Student: How can a small helical binder grip a surface where oily and aromatic side chains lie among charged ones? Covering the first kind sheds water favorably, but burying a charge without a partner is costly. The target is a VapC family toxin of a type II toxin-antitoxin system, from uncultured Treponema sp.

Its sequence is: MVNKIYLLDTNIVSDGSKVMPSELVKEKLDLYSDFCAISSITWYELQTGIKRMSAGRKRDYLSAYVEEQVLSFFEIISYDKKCADLQSDMFAALTKNGTPLPYQDSQIAATAMANDLVLVTRNVKDFAAIQEYFPLKIENWFEA

The starting minibinder, 63 residues long, is: SDAERERRRKSRELWLQAFDVTQYLHRQLFGGGVEDGSPESRALGRERAAQLKAIRAAVQALR

Here is the predicted structure of the unmutated complex.
Amino acid sequence: MVNKIYLLDTNIVSDGSKVMPSELVKEKLDLYSDFCAISSITWYELQTGIKRMSAGRKRDYLSAYVEEQVLSFFEIISYDKKCADLQSDMFAALTKNGTPLPYQDSQIAATAMANDLVLVTRNVKDFAAIQEYFPLKIENWFEA
Amino acid sequence: SDAERERRRKSRELWLQAFDVTQYLHRQLFGGGVEDGSPESRALGRERAAQLKAIRAAVQALR
């Protein structure tokens, strides 16, 4: 069993389906794909995006990418009791300081921390308030 | 372990193959002028599915 290091959010995974993927994201995925996982929240977001599309070639292609490539290589980490305990701690701490915490972002962050993973995202600033109080590790694979 | 290093190497190679198949088929279906629903589009779809299915089976054999 390979130990996972990275929890990829939706924008990282979705980049691999584009005609012109980011070269930096591709380089990291090529090096580290065996160490990558996604959260069940990311899986939900990918599936929701596809299921909203009209039937056609684009939907079929994206379904194939997600179900044959993403699912074959990336473990899906469930949102469980540990995640909920951490999310509630984050909510209590950030609410006392008047900082809103987007629900899905907090679930992804809790999944990363509960499983000792590095969150990989384009939107590093969305998690900055969490990092002031909690040991969330973040990388942005769109930048060097 | 030696077994873990070899599994990682094989998994990375299969990842690269899957990415190449996905990128190639994406460009053929959307950049090469193949009409949606045409015999050519359906043939490319079957070819893509077969290639990815073979890669998926090989990944599953690695666990």

Tutor: Every structure and outcome here is computed from a predicted interface, and none is measured. The starting design, our first baseline, has no reliable placement on the target.

Student: What is the net effect of R12Y+F30L, in the binder's first helix?

Tutor: A net loss in predicted binding. Neither design docks convincingly, so contacts cannot explain it.

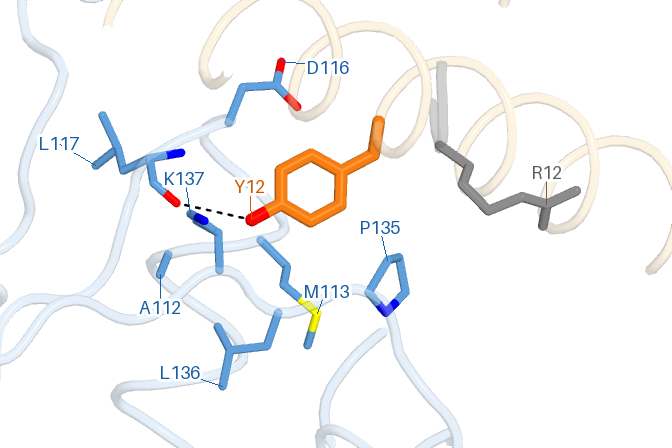
R12Y, with the old binder laid onto the new pose, the old side chain gray, the new one orange, and target residues including M113, D116 and L117 blue. Here and below, any dashes link polar atoms that lie close in one sampled model; some don't hold up in repeat predictions, and the text doesn't count them.

Student: Does W15L+F19W, in the same helix, leave predicted affinity intact?

Tutor: No, it drops. One aromatic side chain goes and another grows, but the placement stays too uncertain to say why that hurts.

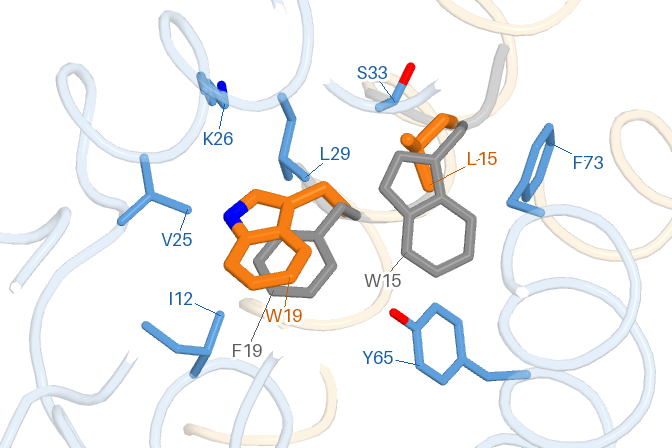
W15L+F19W near target K26, L29 and F73, with the old binder laid onto the new pose.

Student: Does neighboring L16H strengthen binding?

Tutor: No, modelled binding stays about the same. The more polar histidine leaves the docking unresolved, and the baseline stands.

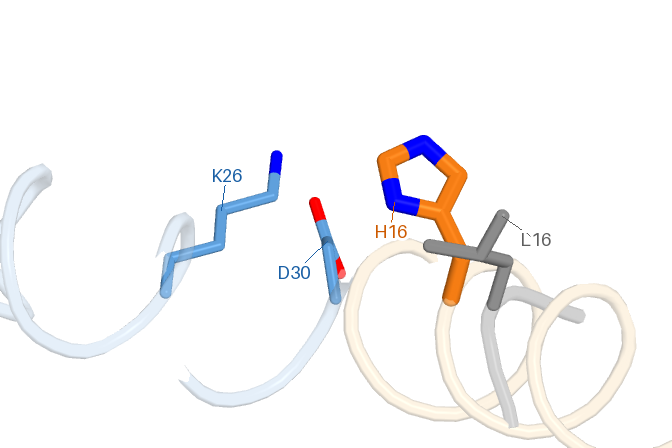
L16H with target K26 and D30.

Student: What does L52F, in the second helix, do overall?

Tutor: It brings a predicted gain and becomes the baseline. The binder now has a credible placement, with F52 against target E68 and Q69, perhaps covering the carbon stems of those polar side chains.

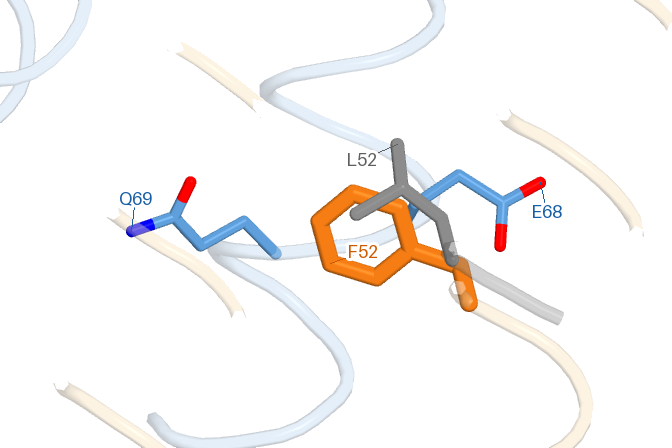
L52F with target E68 and Q69.

Student: Is affinity unchanged by S11R+R48Y, one mutation in each helix?

Tutor: No, predicted affinity rises greatly, and both are carried forward. Binder S11 only grazes target D34 and F73. The longer R11 rests on both and hydrogen-bonds to target S33 and the F73 backbone, despite the target's positive K4 nearby. Binder Y48 keeps arginine's contact with target A64 and adds E68. Elsewhere, binder L25 and L29 reach target Y61, while binder R8 leaves D34. Either mutation, or both, could be responsible.

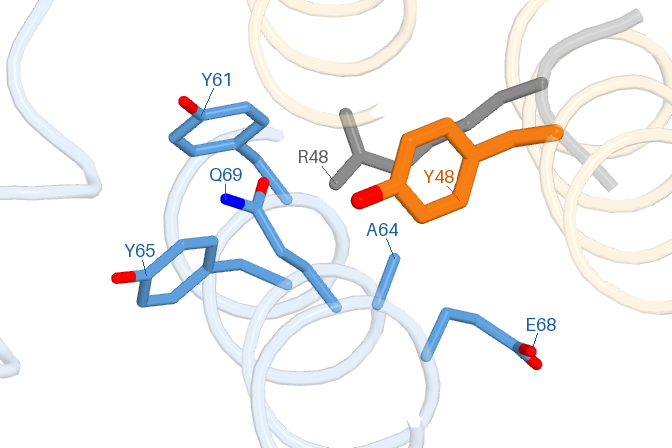
R48Y with target Y61, A64 and E68.

Student: Does L14R+L16H+F30Y+S41G tighten binding?

Tutor: No, predicted binding is far weaker, and the placement becomes unreliable. In the baseline, binder L14 lies on target F73, L16 on D30, and F30 on R57, K58 and Y61, while S41 just brushes R57. Making three nonpolar contacts more polar may be the cost, though glycine could also loosen the second helix.

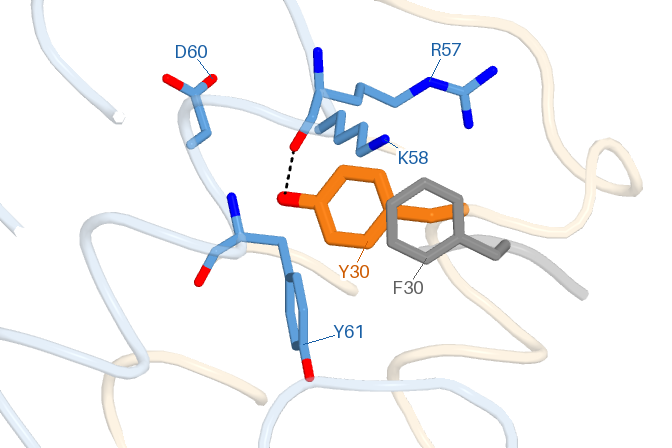
F30Y with target R57, K58 and Y61.

Student: What is the net result of R7V+W15L?

Tutor: A large predicted loss. Binder W15 touches target L29, D30, S33, F73 and F74 and hydrogen-bonds to D30, whereas leucine keeps only L29 and F73. V7 gives up arginine's contact with target M1. New salt bridges, from binder R11 and R12 to target D34 and D30, do not compensate. Losing the broad indole ring is the likelier cause, though it is not isolated.

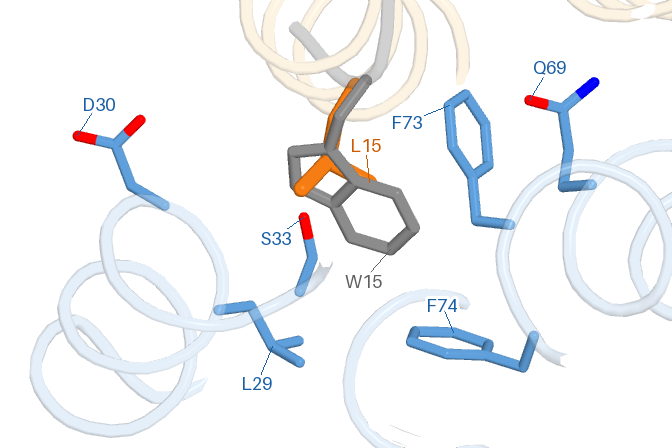
W15L with target L29, D30, S33, F73 and F74.

Student: Does affinity hold with P39D+Q60D?

Tutor: Yes, computed affinity is about the same, and the baseline stays. Neither second-helix position has a lasting target contact before or after, which probably explains why the charges are tolerated.

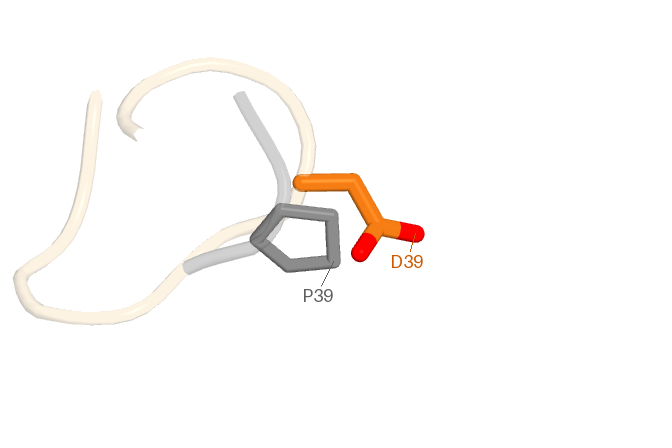
P39D, with no target residue near enough to draw.

Student: Does R11L+A18W+Y48H+A49M improve binding?

Tutor: No, it is predicted to be much weaker, with no dependable docking. Leucine cannot make R11's side-chain hydrogen bonds, and tryptophan may not fit where binder A18 sits against target Q69 and F73. Binder Y48, on target A64 and E68, and A49, skimming E68, change too, so the cause is uncertain.

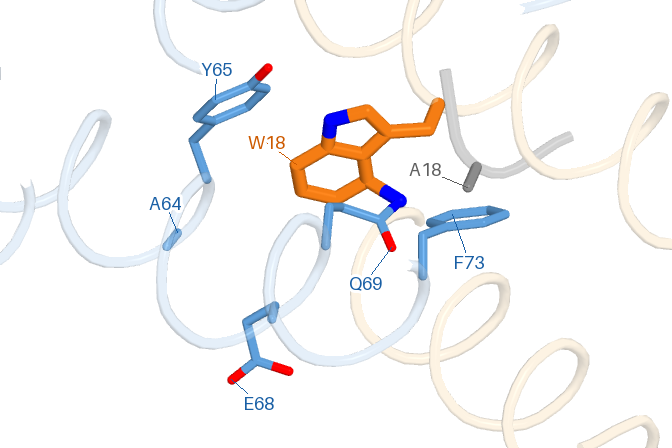
A18W with target Y65, Q69 and F73.

Student: How does L25H, in the first helix, affect binding on balance?

Tutor: It gives a predicted loss. Binder L25 rests on target Y61, which histidine hardly reaches. Binder T22 gains contact with target Y65, but binder R56 loses its hydrogen bond to target S72.

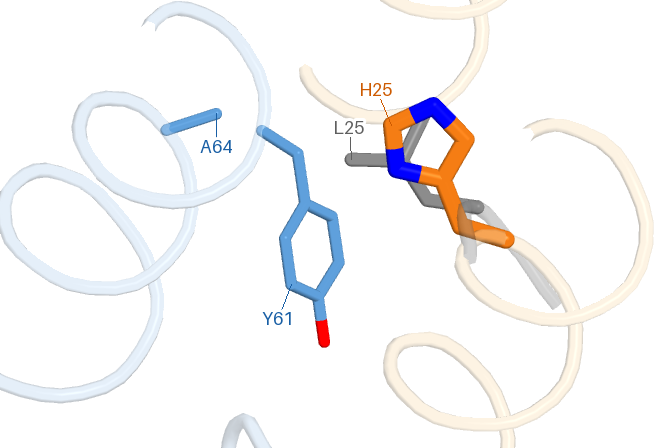
L25H with target Y61 and A64.

Student: Does Q17A+L25H+P39D+F52L leave affinity where it is?

Tutor: No, predicted affinity increases, and all four enter the baseline. Restored L52 touches target A64 as well as E68 and Q69. Binder positions 17 and 39 still lack steady contacts, and H25 loses leucine's hold on target Y61. Elsewhere, binder R11 gains a salt bridge to target D34, T22 meets Y65, and Q23 hydrogen-bonds to the G16 backbone, while binder D36 loses its salt bridge to R57 and Y48 leaves E68.

L25H alone hurts and L52F helps in earlier rounds, so their effects may depend on the surrounding sequence, or be outweighed here. No single mutation earns the credit.

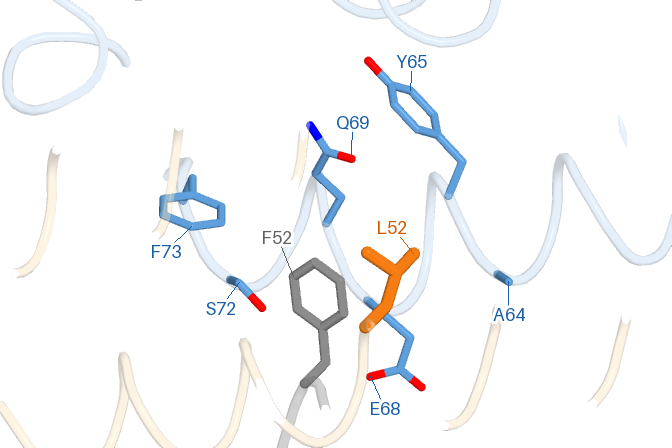
F52L with target A64, E68 and Q69.

Student: Does F19M strengthen binding?

Tutor: No, predicted binding is about level, so F19 stays. Its ring lies on target P21 and K26, whereas methionine meets G16. Binder R11 and Q23 also lose hydrogen bonds, so the contacts do not fully explain the tie.

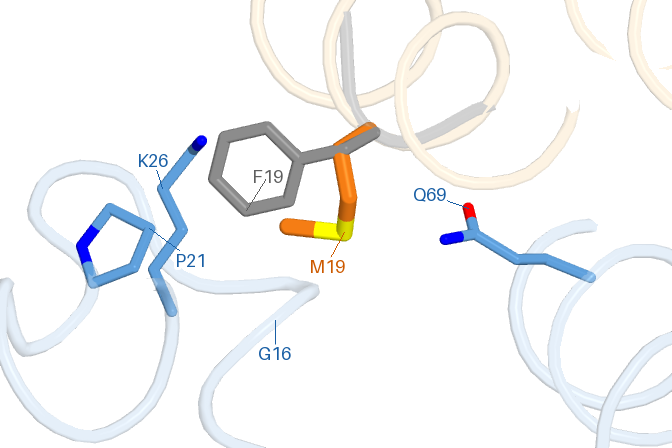
F19M with target G16, P21 and K26.

Student: What is the net effect of W15F+F19R+Q23R+H26Y, along the first helix?

Tutor: A loss in modelled binding. Binder F15 lacks tryptophan's hydrogen bond to target D30 and its contact with F74. R19 trades target P21 for a salt bridge to D30, R23 adds a hydrogen bond to the target's V19 backbone, and Y26 keeps histidine's contacts with target V19 and Y61. Polar gains must pay for displacing water, and may not offset the lost packing.

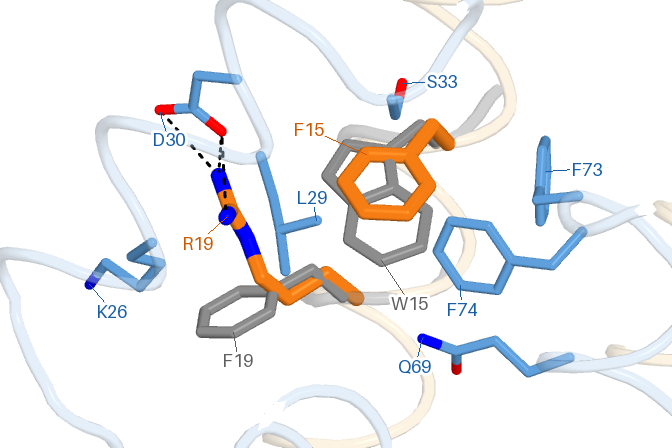
W15F+F19R with target K26, D30, F73 and F74.

Student: Is affinity preserved with A49V, in the second helix?

Tutor: Yes, in the prediction, and the baseline is unchanged. Both side chains only skim target A64. Binder K53 gains a salt bridge to target E68, while binder R56 stops packing against it.

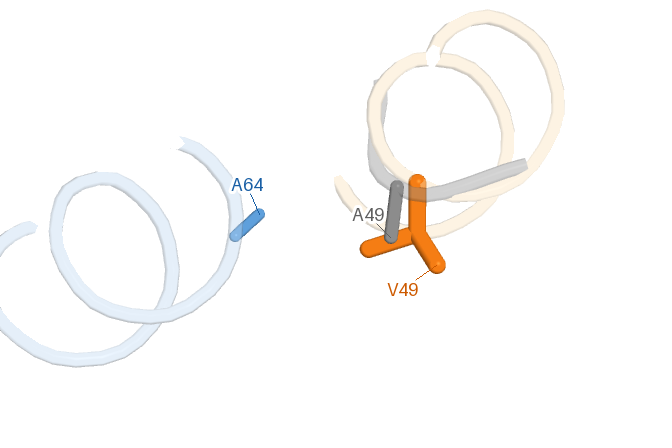
A49V with target A64.

Student: Does W15Y+F19Y+F30Y+R56M make binding stronger?

Tutor: No, it is expected to be far weaker. Binder Y15 keeps tryptophan's packing but loses the hydrogen bond to target D30, and Y19 swaps target P21 for G16. Y30 leaves target R57, K58 and Y61 for V19. M56 still touches target E68 and S72, without arginine's salt bridge to E68 or hydrogen bond to the E67 backbone. Any of these losses could contribute.

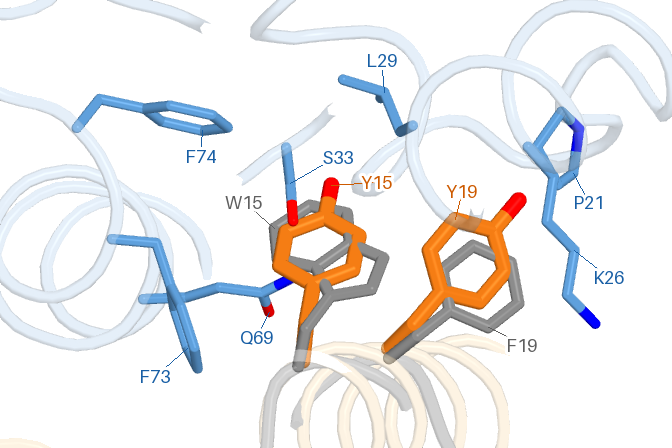
W15Y+F19Y with target K26, L29, F73 and F74.

Student: Where does D36G+L52M leave binding overall?

Tutor: At a large predicted loss. Binder D36, in the loop, lies against target R57 and hydrogen-bonds to its backbone. Glycine scarcely reaches it and may make the loop floppier. M52 keeps target E68 and Q69 but loses A64.

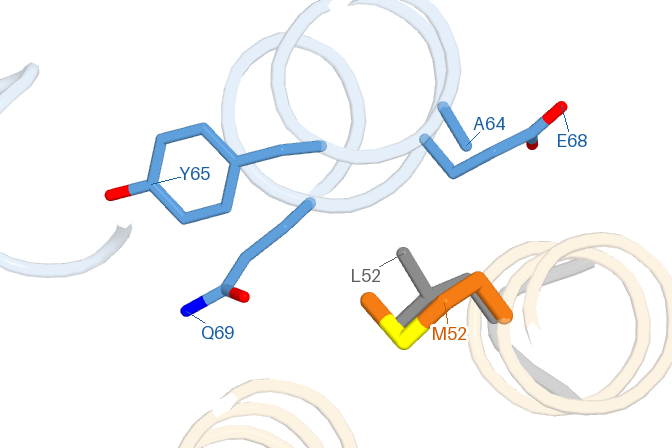
L52M with target A64, E68 and Q69.

Student: Does D36S+V59A keep affinity intact?

Tutor: No, predicted affinity falls. Binder S36 still touches target R57, without the backbone hydrogen bond. A59, in the second helix, keeps valine's contact with target F73, but binder R11 loses its hold on S33 and F73. Both rounds that replace D36 fare worse, though neither isolates it.

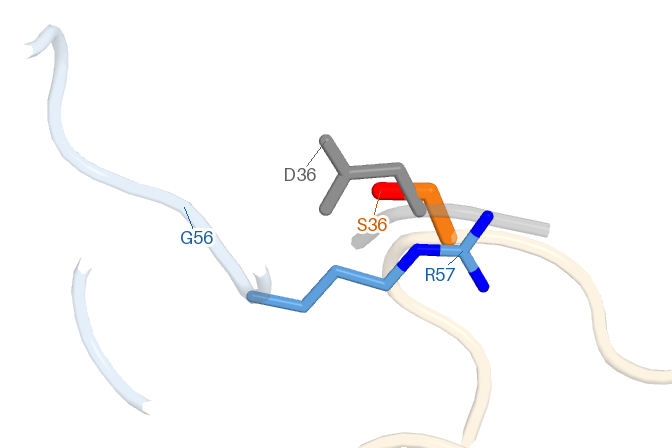
D36S with target G56 and R57.

Student: Which design comes out best?

Tutor: The baseline from round eleven, which is the start with S11R+Q17A+L25H+P39D+R48Y. It is predicted to bind far better than the start, through a confidently modelled interface.

Its sequence is: SDAERERRRKRRELWLAAFDVTQYHHRQLFGGGVEDGSDESRALGREYAAQLKAIRAAVQALR

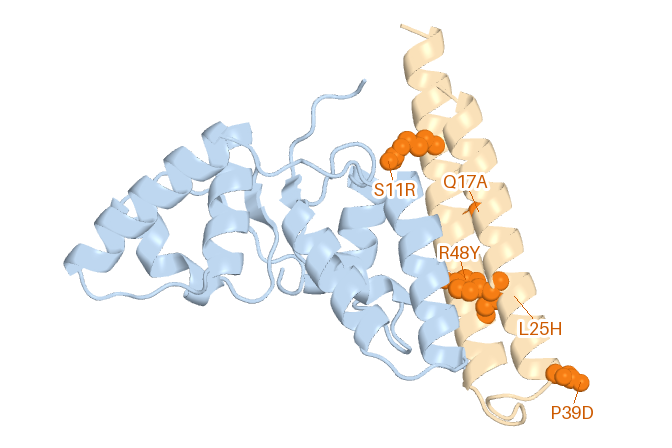
The whole final complex, with the target pale blue, the binder pale orange, and side chains that differ from the start as orange spheres.

Student: So what does this target want from a binder?

Tutor: The predictions favor nonpolar cover for its aromatic residues, edged with polar partners. Around target F73, that means binder L14, a small A18, I55 and V59, with tryptophan at 15 also bonding to target D30 and arginine at 11 reaching S33 and D34. Target Y61 is covered by binder T22, H26, L29, F30 and Y48. Target E68 takes leucine at 52 and a positive arginine at 56, while binder Q23 and D36 hydrogen-bond to the target's backbone.

Binder position 19 accepts methionine, 49 accepts valine, and 39 and 60 tolerate negative charge. The predictions disfavor shrinking W15, replacing F30 or D36, enlarging A18, and removing the charge at 11 or 56, though these warnings all come from combined mutations. Extra salt bridges do not rescue the designs that give up tryptophan's broad packing and hydrogen bond.